# Mutating a minibinder against a thioredoxin-dependent peroxiredoxin

The target is a thioredoxin-dependent peroxiredoxin.

Target sequence: MLDVGDEAPEFELPNQHDETVRRSDFEGERLVVYFYPRANTEGCTTEACAFNDANPDFDDRGVNVVGISDDPVADLESFADDYDLAFDLCSDEMGEVATLYDSYGEKQMFGNTFDGVFRNTYVVGPDGRIEAVYEDVTPEGHAEEILADLEESSTELAP

Starting binder: GKRELKKEIEKAAKEMEELYKKGPMKVYKKAKEVMEKRGFSKEAIKLFEKFQDTGMPPHLIFNYFIDEGLVSPEEILKAMREALKRLRR

Backbone model:
Amino acid sequence: MLDVGDEAPEFELPNQHDETVRRSDFEGERLVVYFYPRANTEGCTTEACAFNDANPDFDDRGVNVVGISDDPVADLESFADDYDLAFDLCSDEMGEVATLYDSYGEKQMFGNTFDGVFRNTYVVGPDGRIEAVYEDVTPEGHAEEILADLEESSTELAP
Amino acid sequence: GKRELKKEIEKAAKEMEELYKKGPMKVYKKAKEVMEKRGFSKEAIKLFEKFQDTGMPPHLIFNYFIDEGLVSPEEILKAMREALKRLRR
């Protein structure tokens, strides 16, 4: 896992509309970058739909959301269309960006070994530095967890 | 024999892996459709979906079914061949 305070790695990836999305496009605003293993699966759909449903609350706080997987653009387009997902879903087919975020590697399940994306989430601050790290995330409740944590941080200035 | 069956499964698995690299979602979808039509148990289909959520490729999921005795090697080969036929249309 990367550490809080580290500069978040730059990325340049196509989204589900084949448009280039860069981490630096979000400088000056907070960015949630979440990694997930496979589009259009029960767990990954639950997570994406929860982020999509929470999008007005994230927008109200100036927070952007980007999901990253090793799915090809065409599969992400289908995924976004099927569930009316409005935020950027970025294609990292070679796992290079996920690797930079320590979110790609060997998985071992029931005697099988394969490489894939780990379910991790990073919150990147307006200055491009990591503010929060969520490792081995459970899809259910994750978007709400992040939103609640962000709201707690914003109220800490009160006397 | 058993050796010939294993070679045919490995061949089908390799062909499925090549199509998987080009479009993972389509391969999972067709594999599941074939499993349903061929009468795979609800437990097997739910387990396939659970492994799909982890990003496990379909040919490895089918190997697990064989290894655990959930589905015979013969039925797995038939399912793989039918899925490949549909994917090549």
């Amino acid at each position: 896992m990367l550490d809080v305070g580290d500069e978040a790695p730059e990325f340049e990836l196509p989204n589900q509309h084949d448009e280039t999305v860069r981490r630096s496009d979000f400088e000056g605003e907070r960015l949630v970058v979440y990694f997930y293993p496979r589009a259009n699966t029960e767990g990954c759909t639950t997570e994406a739909c929860a982020f999509n449903d929470a999008n007005p609350d994230f927008d109200d706080r100036g927070v952007n959301v980007v999901g990253i997987s090793d799915d090809p653009v065409a599969d992400l387009e289908s995924f976004a269309d099927d569930y009316d997902l409005a935020f950027d879903l970025c294609s990292d087919e070679m796992g290079e960006v996920a690797t930079l975020y320590d979110s790609y590697g060997e998985k071992q399940m029931f005697g099988n070994t394969f490489d894939g994306v780990f379910r991790n989430t990073y919150v990147v601050g307006p200055d491009g530095r990591i503010e929060a790290v969520y490792e081995d995330v459970t899809p259910e409740g994750h978007a709400e967890e992040i939103l609640a944590d962000l709201e707690e941080s914003s109220t800490e200035l009160a006397p | 024999g058993k050796r010939e069956l294993k070679k045919e499964i490995e061949k089908a698995a390799k062909e499925m892996e090549e199509l998987y690299k080009k479009g993972p979602m389509k391969v999972y979808k067709k594999a599941k459709e074939v499993m349903e039509k061929r009468g795979f148990s609800k437990e097997a289909i739910k387990l396939f979906e659970k492994f799909q959520d982890t990003g496990m490729p379909p040919h490895l999921i089918f190997n697990y079914f064989i290894d655990e005795g959930l589905v015979s090697p013969e039925e797995i080969l038939k399912a793989m061949r039918e899925a490949l036929k549909r994917l090549r249309r």

All structures and binding effects described here are computed, not measured.

## G23S

The binder's G23S mutant is predicted to engage the target about as strongly as the template, the best design so far. Loop residue G23 only grazes target D75, whereas serine donates a hydrogen bond to it, and binder M25 gains contact with target F79. These additions bring no clear benefit, so the starting design remains the template.

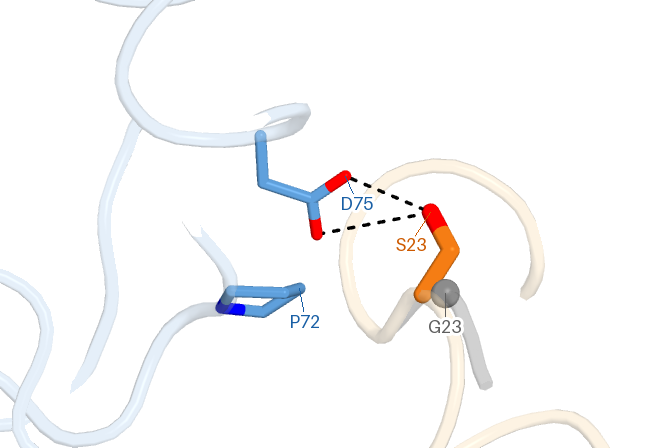
G23S near target P72 and D75, with the old side chain gray, the new one orange and target residues blue. Only one of the repeated predictions is pictured each time, with dashes for its possible hydrogen bonds; a bond that most other predictions lack is treated as absent in the text.

## P24R and M25G

For P24R with M25G, the predicted call is greatly reduced binding. In the template's second helix, P24 rests on target R38 and P72, and M25 lies against target N40, D75 and S78. The mutant has no reliable docked position and is discarded. Arginine may repel target R38, while glycine removes packing.

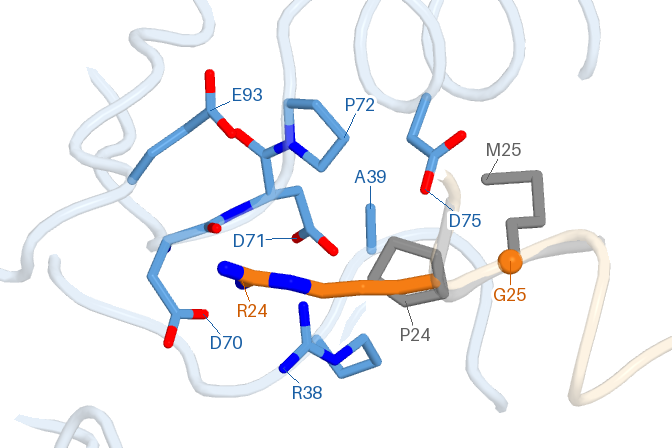
P24R and M25G laid onto the template's pose, near target R38, P72 and D75.

## M25G

Following M25G alone, predicted binding is essentially unaltered, and the template stays. Glycine gives up the side-chain packing but keeps the backbone hydrogen bond to target D75. The methionine side chain thus seems dispensable, which points to P24R, alone or in combination, as the cause of the previous loss.

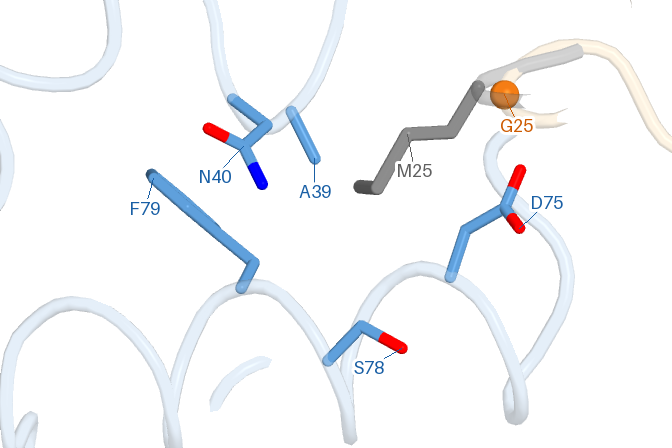
M25G beside target N40, D75, S78 and F79.

## G55R and L60Y

What G55R and L60Y produce is far weaker predicted binding. Binder G55 sits in a loop that brushes target P37, R38 and F114, while L60, in the fourth helix, packs against target N112 and F114. No convincing complex emerges, and the pair is dropped. Either larger side chain could crowd the interface.

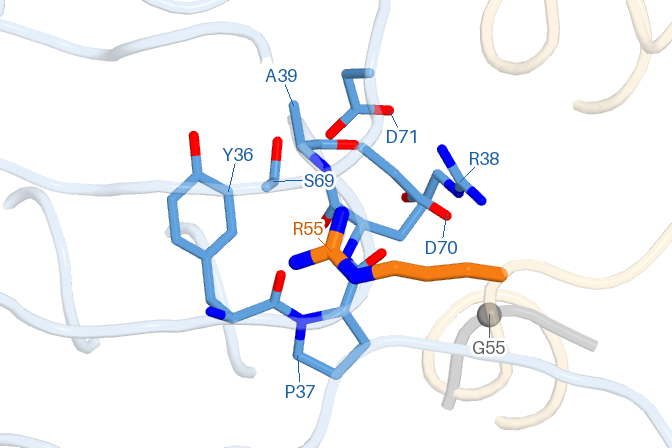
G55R laid onto the template's pose, near target Y36, P37 and R38.

## F51Y and G55L

The F51Y/G55L mutant is dropped, being expected to bind much worse. F51, in the binder's third helix, normally packs against target F110, but the mutant's placement is uncertain. Tyrosine adds a polar hydroxyl to a nonpolar contact, and leucine again puts bulk where glycine may be needed.

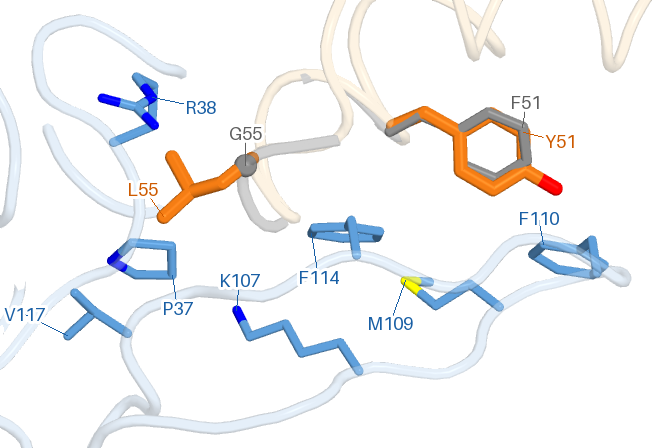
F51Y and G55L laid onto the template's pose, near target P37, R38, F110 and F114.

## M25R and T54I

The M25R/T54I form is modelled to grip the target less tightly and is set aside. Binder R25 trades packing on target N40 for a salt bridge with target D82. Binder I54 keeps threonine's backbone hydrogen bond to target K107 and its contact with target M109, while binder M56 gains contact with target N112. The contacts do not explain the decline.

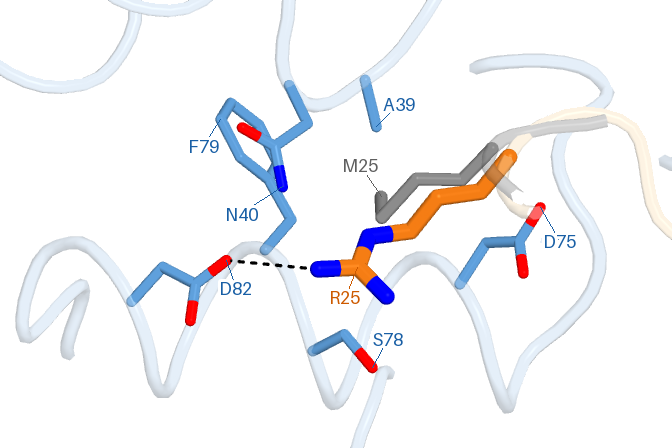
M25R among target N40, D75, S78 and D82.

## P24L and G55A

The P24L/G55A mutant is predicted to engage the target less strongly than the template, which is retained. With no dependable pose, the fate of binder P24's contacts with target R38 and P72 is unknown. Both mutations replace residues with unusual backbone preferences, so local shape may matter as much as size.

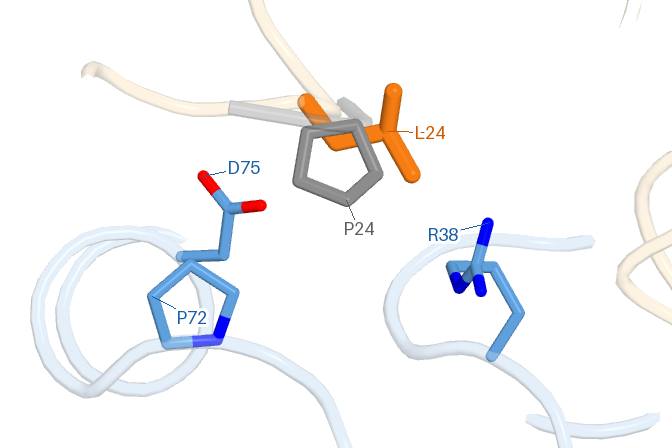
P24L near target R38, P72 and D75.

## M56T and L60M

For M56T with L60M, the prediction is sharply reduced binding, and neither is kept. In the template, loop residue M56 lies across target M109 and F114, and L60 also covers target F114. The mutant cannot be placed with confidence. Short, polar threonine may fail to fill this hydrophobic contact, though L60M could share responsibility.

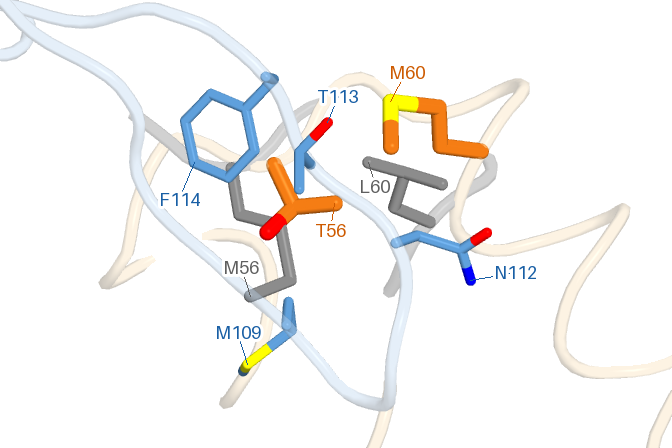
M56T and L60M beside target M109, N112 and F114.

## Y20D and F51L

Following Y20D and F51L, predicted binding is enhanced, and this mutant becomes the template. Position 20, in the binder's first helix, loses its hydrogen bond to target R38, and binder Y28 stops packing there. Binder L51 still meets target F110, and binder K29 gains a salt bridge to target D82. Leucine may fit better, or aspartate may attract the arginine from a distance; the pair does not separate these possibilities.

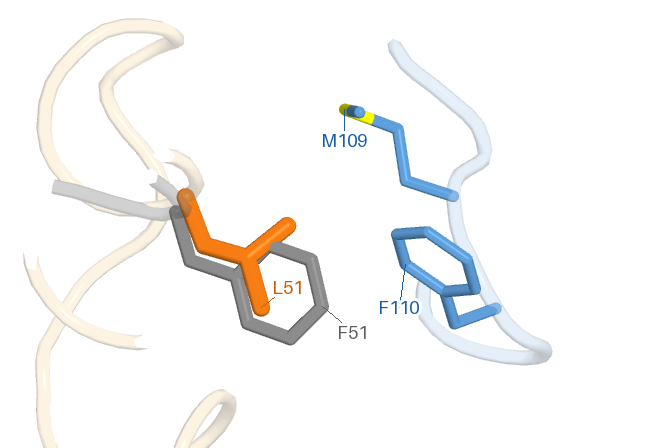
F51L beside target M109 and F110.

## L51F and Q52Y

What L51F and Q52Y yield is weaker predicted binding, so the template stands. Binder F51 touches target M109 as well as F110. Binder Y52 keeps glutamine's contact with target T41 and adds packing and a hydrogen bond to target R38. That arginine also engages binder D20 and the G55 backbone, but leaves binder P24. The added contacts do not explain the loss, which could stem from either mutation.

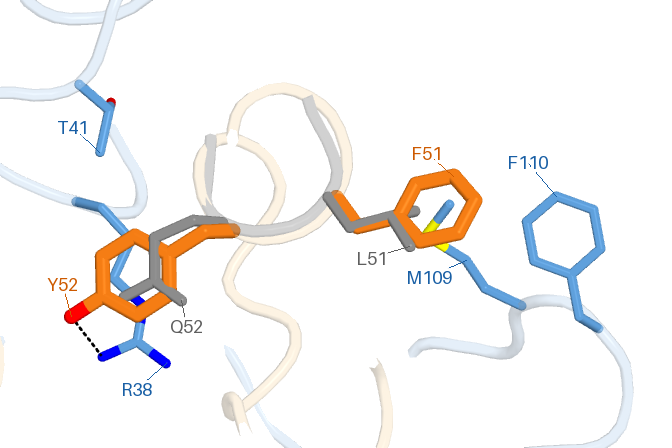
L51F and Q52Y near target R38, T41, M109 and F110.

## M25T and D53Q

The M25T/D53Q mutant is dropped, as it is expected to bind worse. Binder T25 adds hydrogen bonds to target N40 and D75 but leaves target S78. In the template's third helix, D53 hydrogen-bonds to target T41 and the backbone of target G43 and C44, and forms a salt bridge with target R119. Glutamine retains only the T41 packing and the G43 bond. Since position 25 tolerates even glycine, this broken network is the likelier cause.

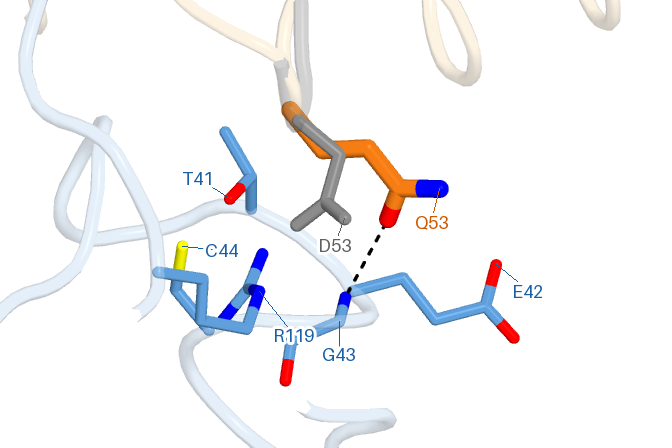
D53Q among target T41, G43, C44 and R119.

## P24Q and M56Q

The P24Q/M56Q form is modelled to grip far less tightly and is not kept. It has no trustworthy pose. Polar amides replace the binder's proline against target P72 and its methionine against target M109 and F114. Lost nonpolar packing would fit the earlier results at both positions, although neither is changed alone.

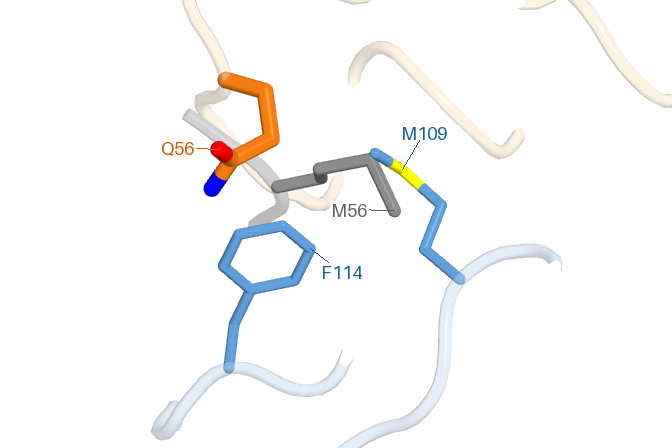
M56Q beside target M109 and F114.

## Y28D and D53N

The Y28D/D53N mutant is predicted to engage the target much less strongly than the template and is discarded. Binder Y28, in the second helix, only skims target N40, whereas binder D53 is closely held. No reliable complex results. Asparagine preserves aspartate's size but not its charge, so it cannot form the salt bridge with target R119.

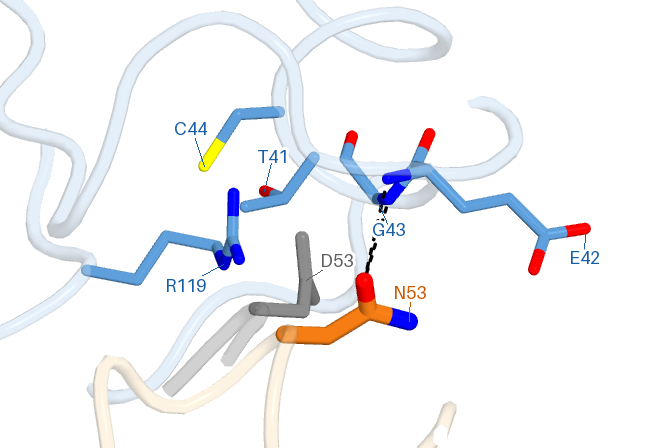
D53N near target T41, G43, C44 and R119.

## K26E and Y28D

For K26E with Y28D, the predicted call is enhanced binding, making this the new template. Binder D28 and D20 now form salt bridges with target R38, while position 26, also in the second helix, makes no lasting contact before or after. The binder loses P24's packing on target R38, D53's packing on target T41 and K29's bridge to target D82. Charge pairing around the arginine plausibly outweighs these losses, though K26E may contribute. The result also implicates D53N in the preceding loss.

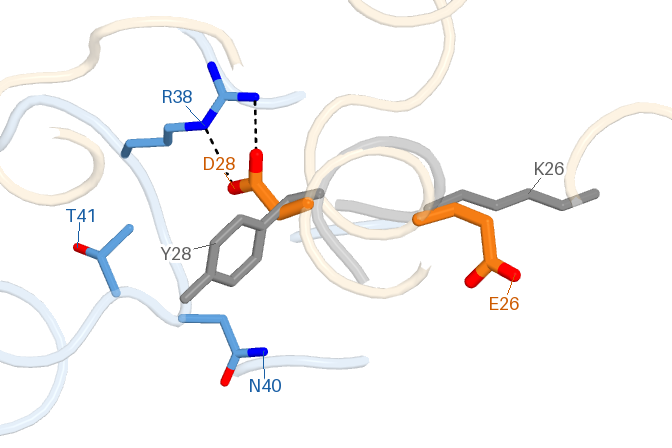
K26E and Y28D with target R38, N40 and T41.

## G23S

Following G23S on this template, predicted binding is enhanced, and the mutation is carried forward. As before, serine turns a glancing contact with target D75 into a hydrogen bond. That bond alone cannot explain why the mutation now helps; its value apparently depends on the intervening changes.

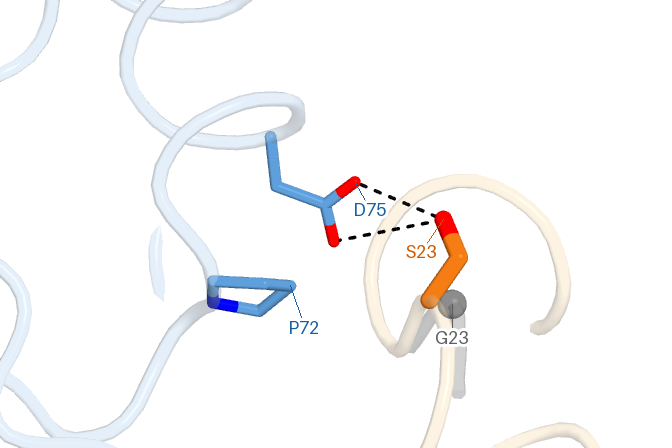
G23S near target P72 and D75.

## What the target favors

The best design carries Y20D, G23S, K26E, Y28D and F51L. It has a confidently modelled interface and is predicted to bind far better than the starting design.

Final binder: GKRELKKEIEKAAKEMEELDKKSPMEVDKKAKEVMEKRGFSKEAIKLFEKLQDTGMPPHLIFNYFIDEGLVSPEEILKAMREALKRLRR

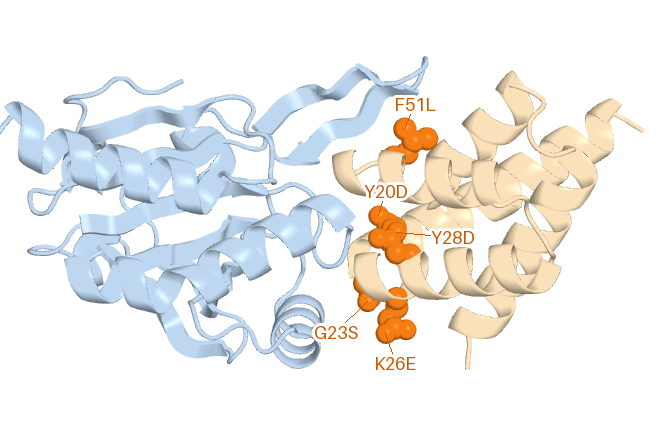
The final complex, with the target pale blue, the binder pale orange and side chains that differ from the start as orange spheres.

The predictions favor aspartate at binder position 53, where its charge meets target R119 and its oxygens accept hydrogen bonds from target T41, G43 and C44. They also favor acidic residues at binder positions 20 and 28 around target R38 and, in that setting, serine at 23 facing target D75. Binder position 25 appears to need little beyond its backbone hydrogen bond.

On the nonpolar side, the favored binder keeps L51 and Y64 against target F110, T54 and M56 against target M109, and M56, P57 and L60 over target F114. Binder P24 and G55 are best left alone.

The predictions discourage neutralizing binder position 53, making 56 polar or enlarging 55, although all of this evidence comes from paired mutations. An extra salt bridge or a broader aromatic contact does not by itself ensure tighter predicted binding.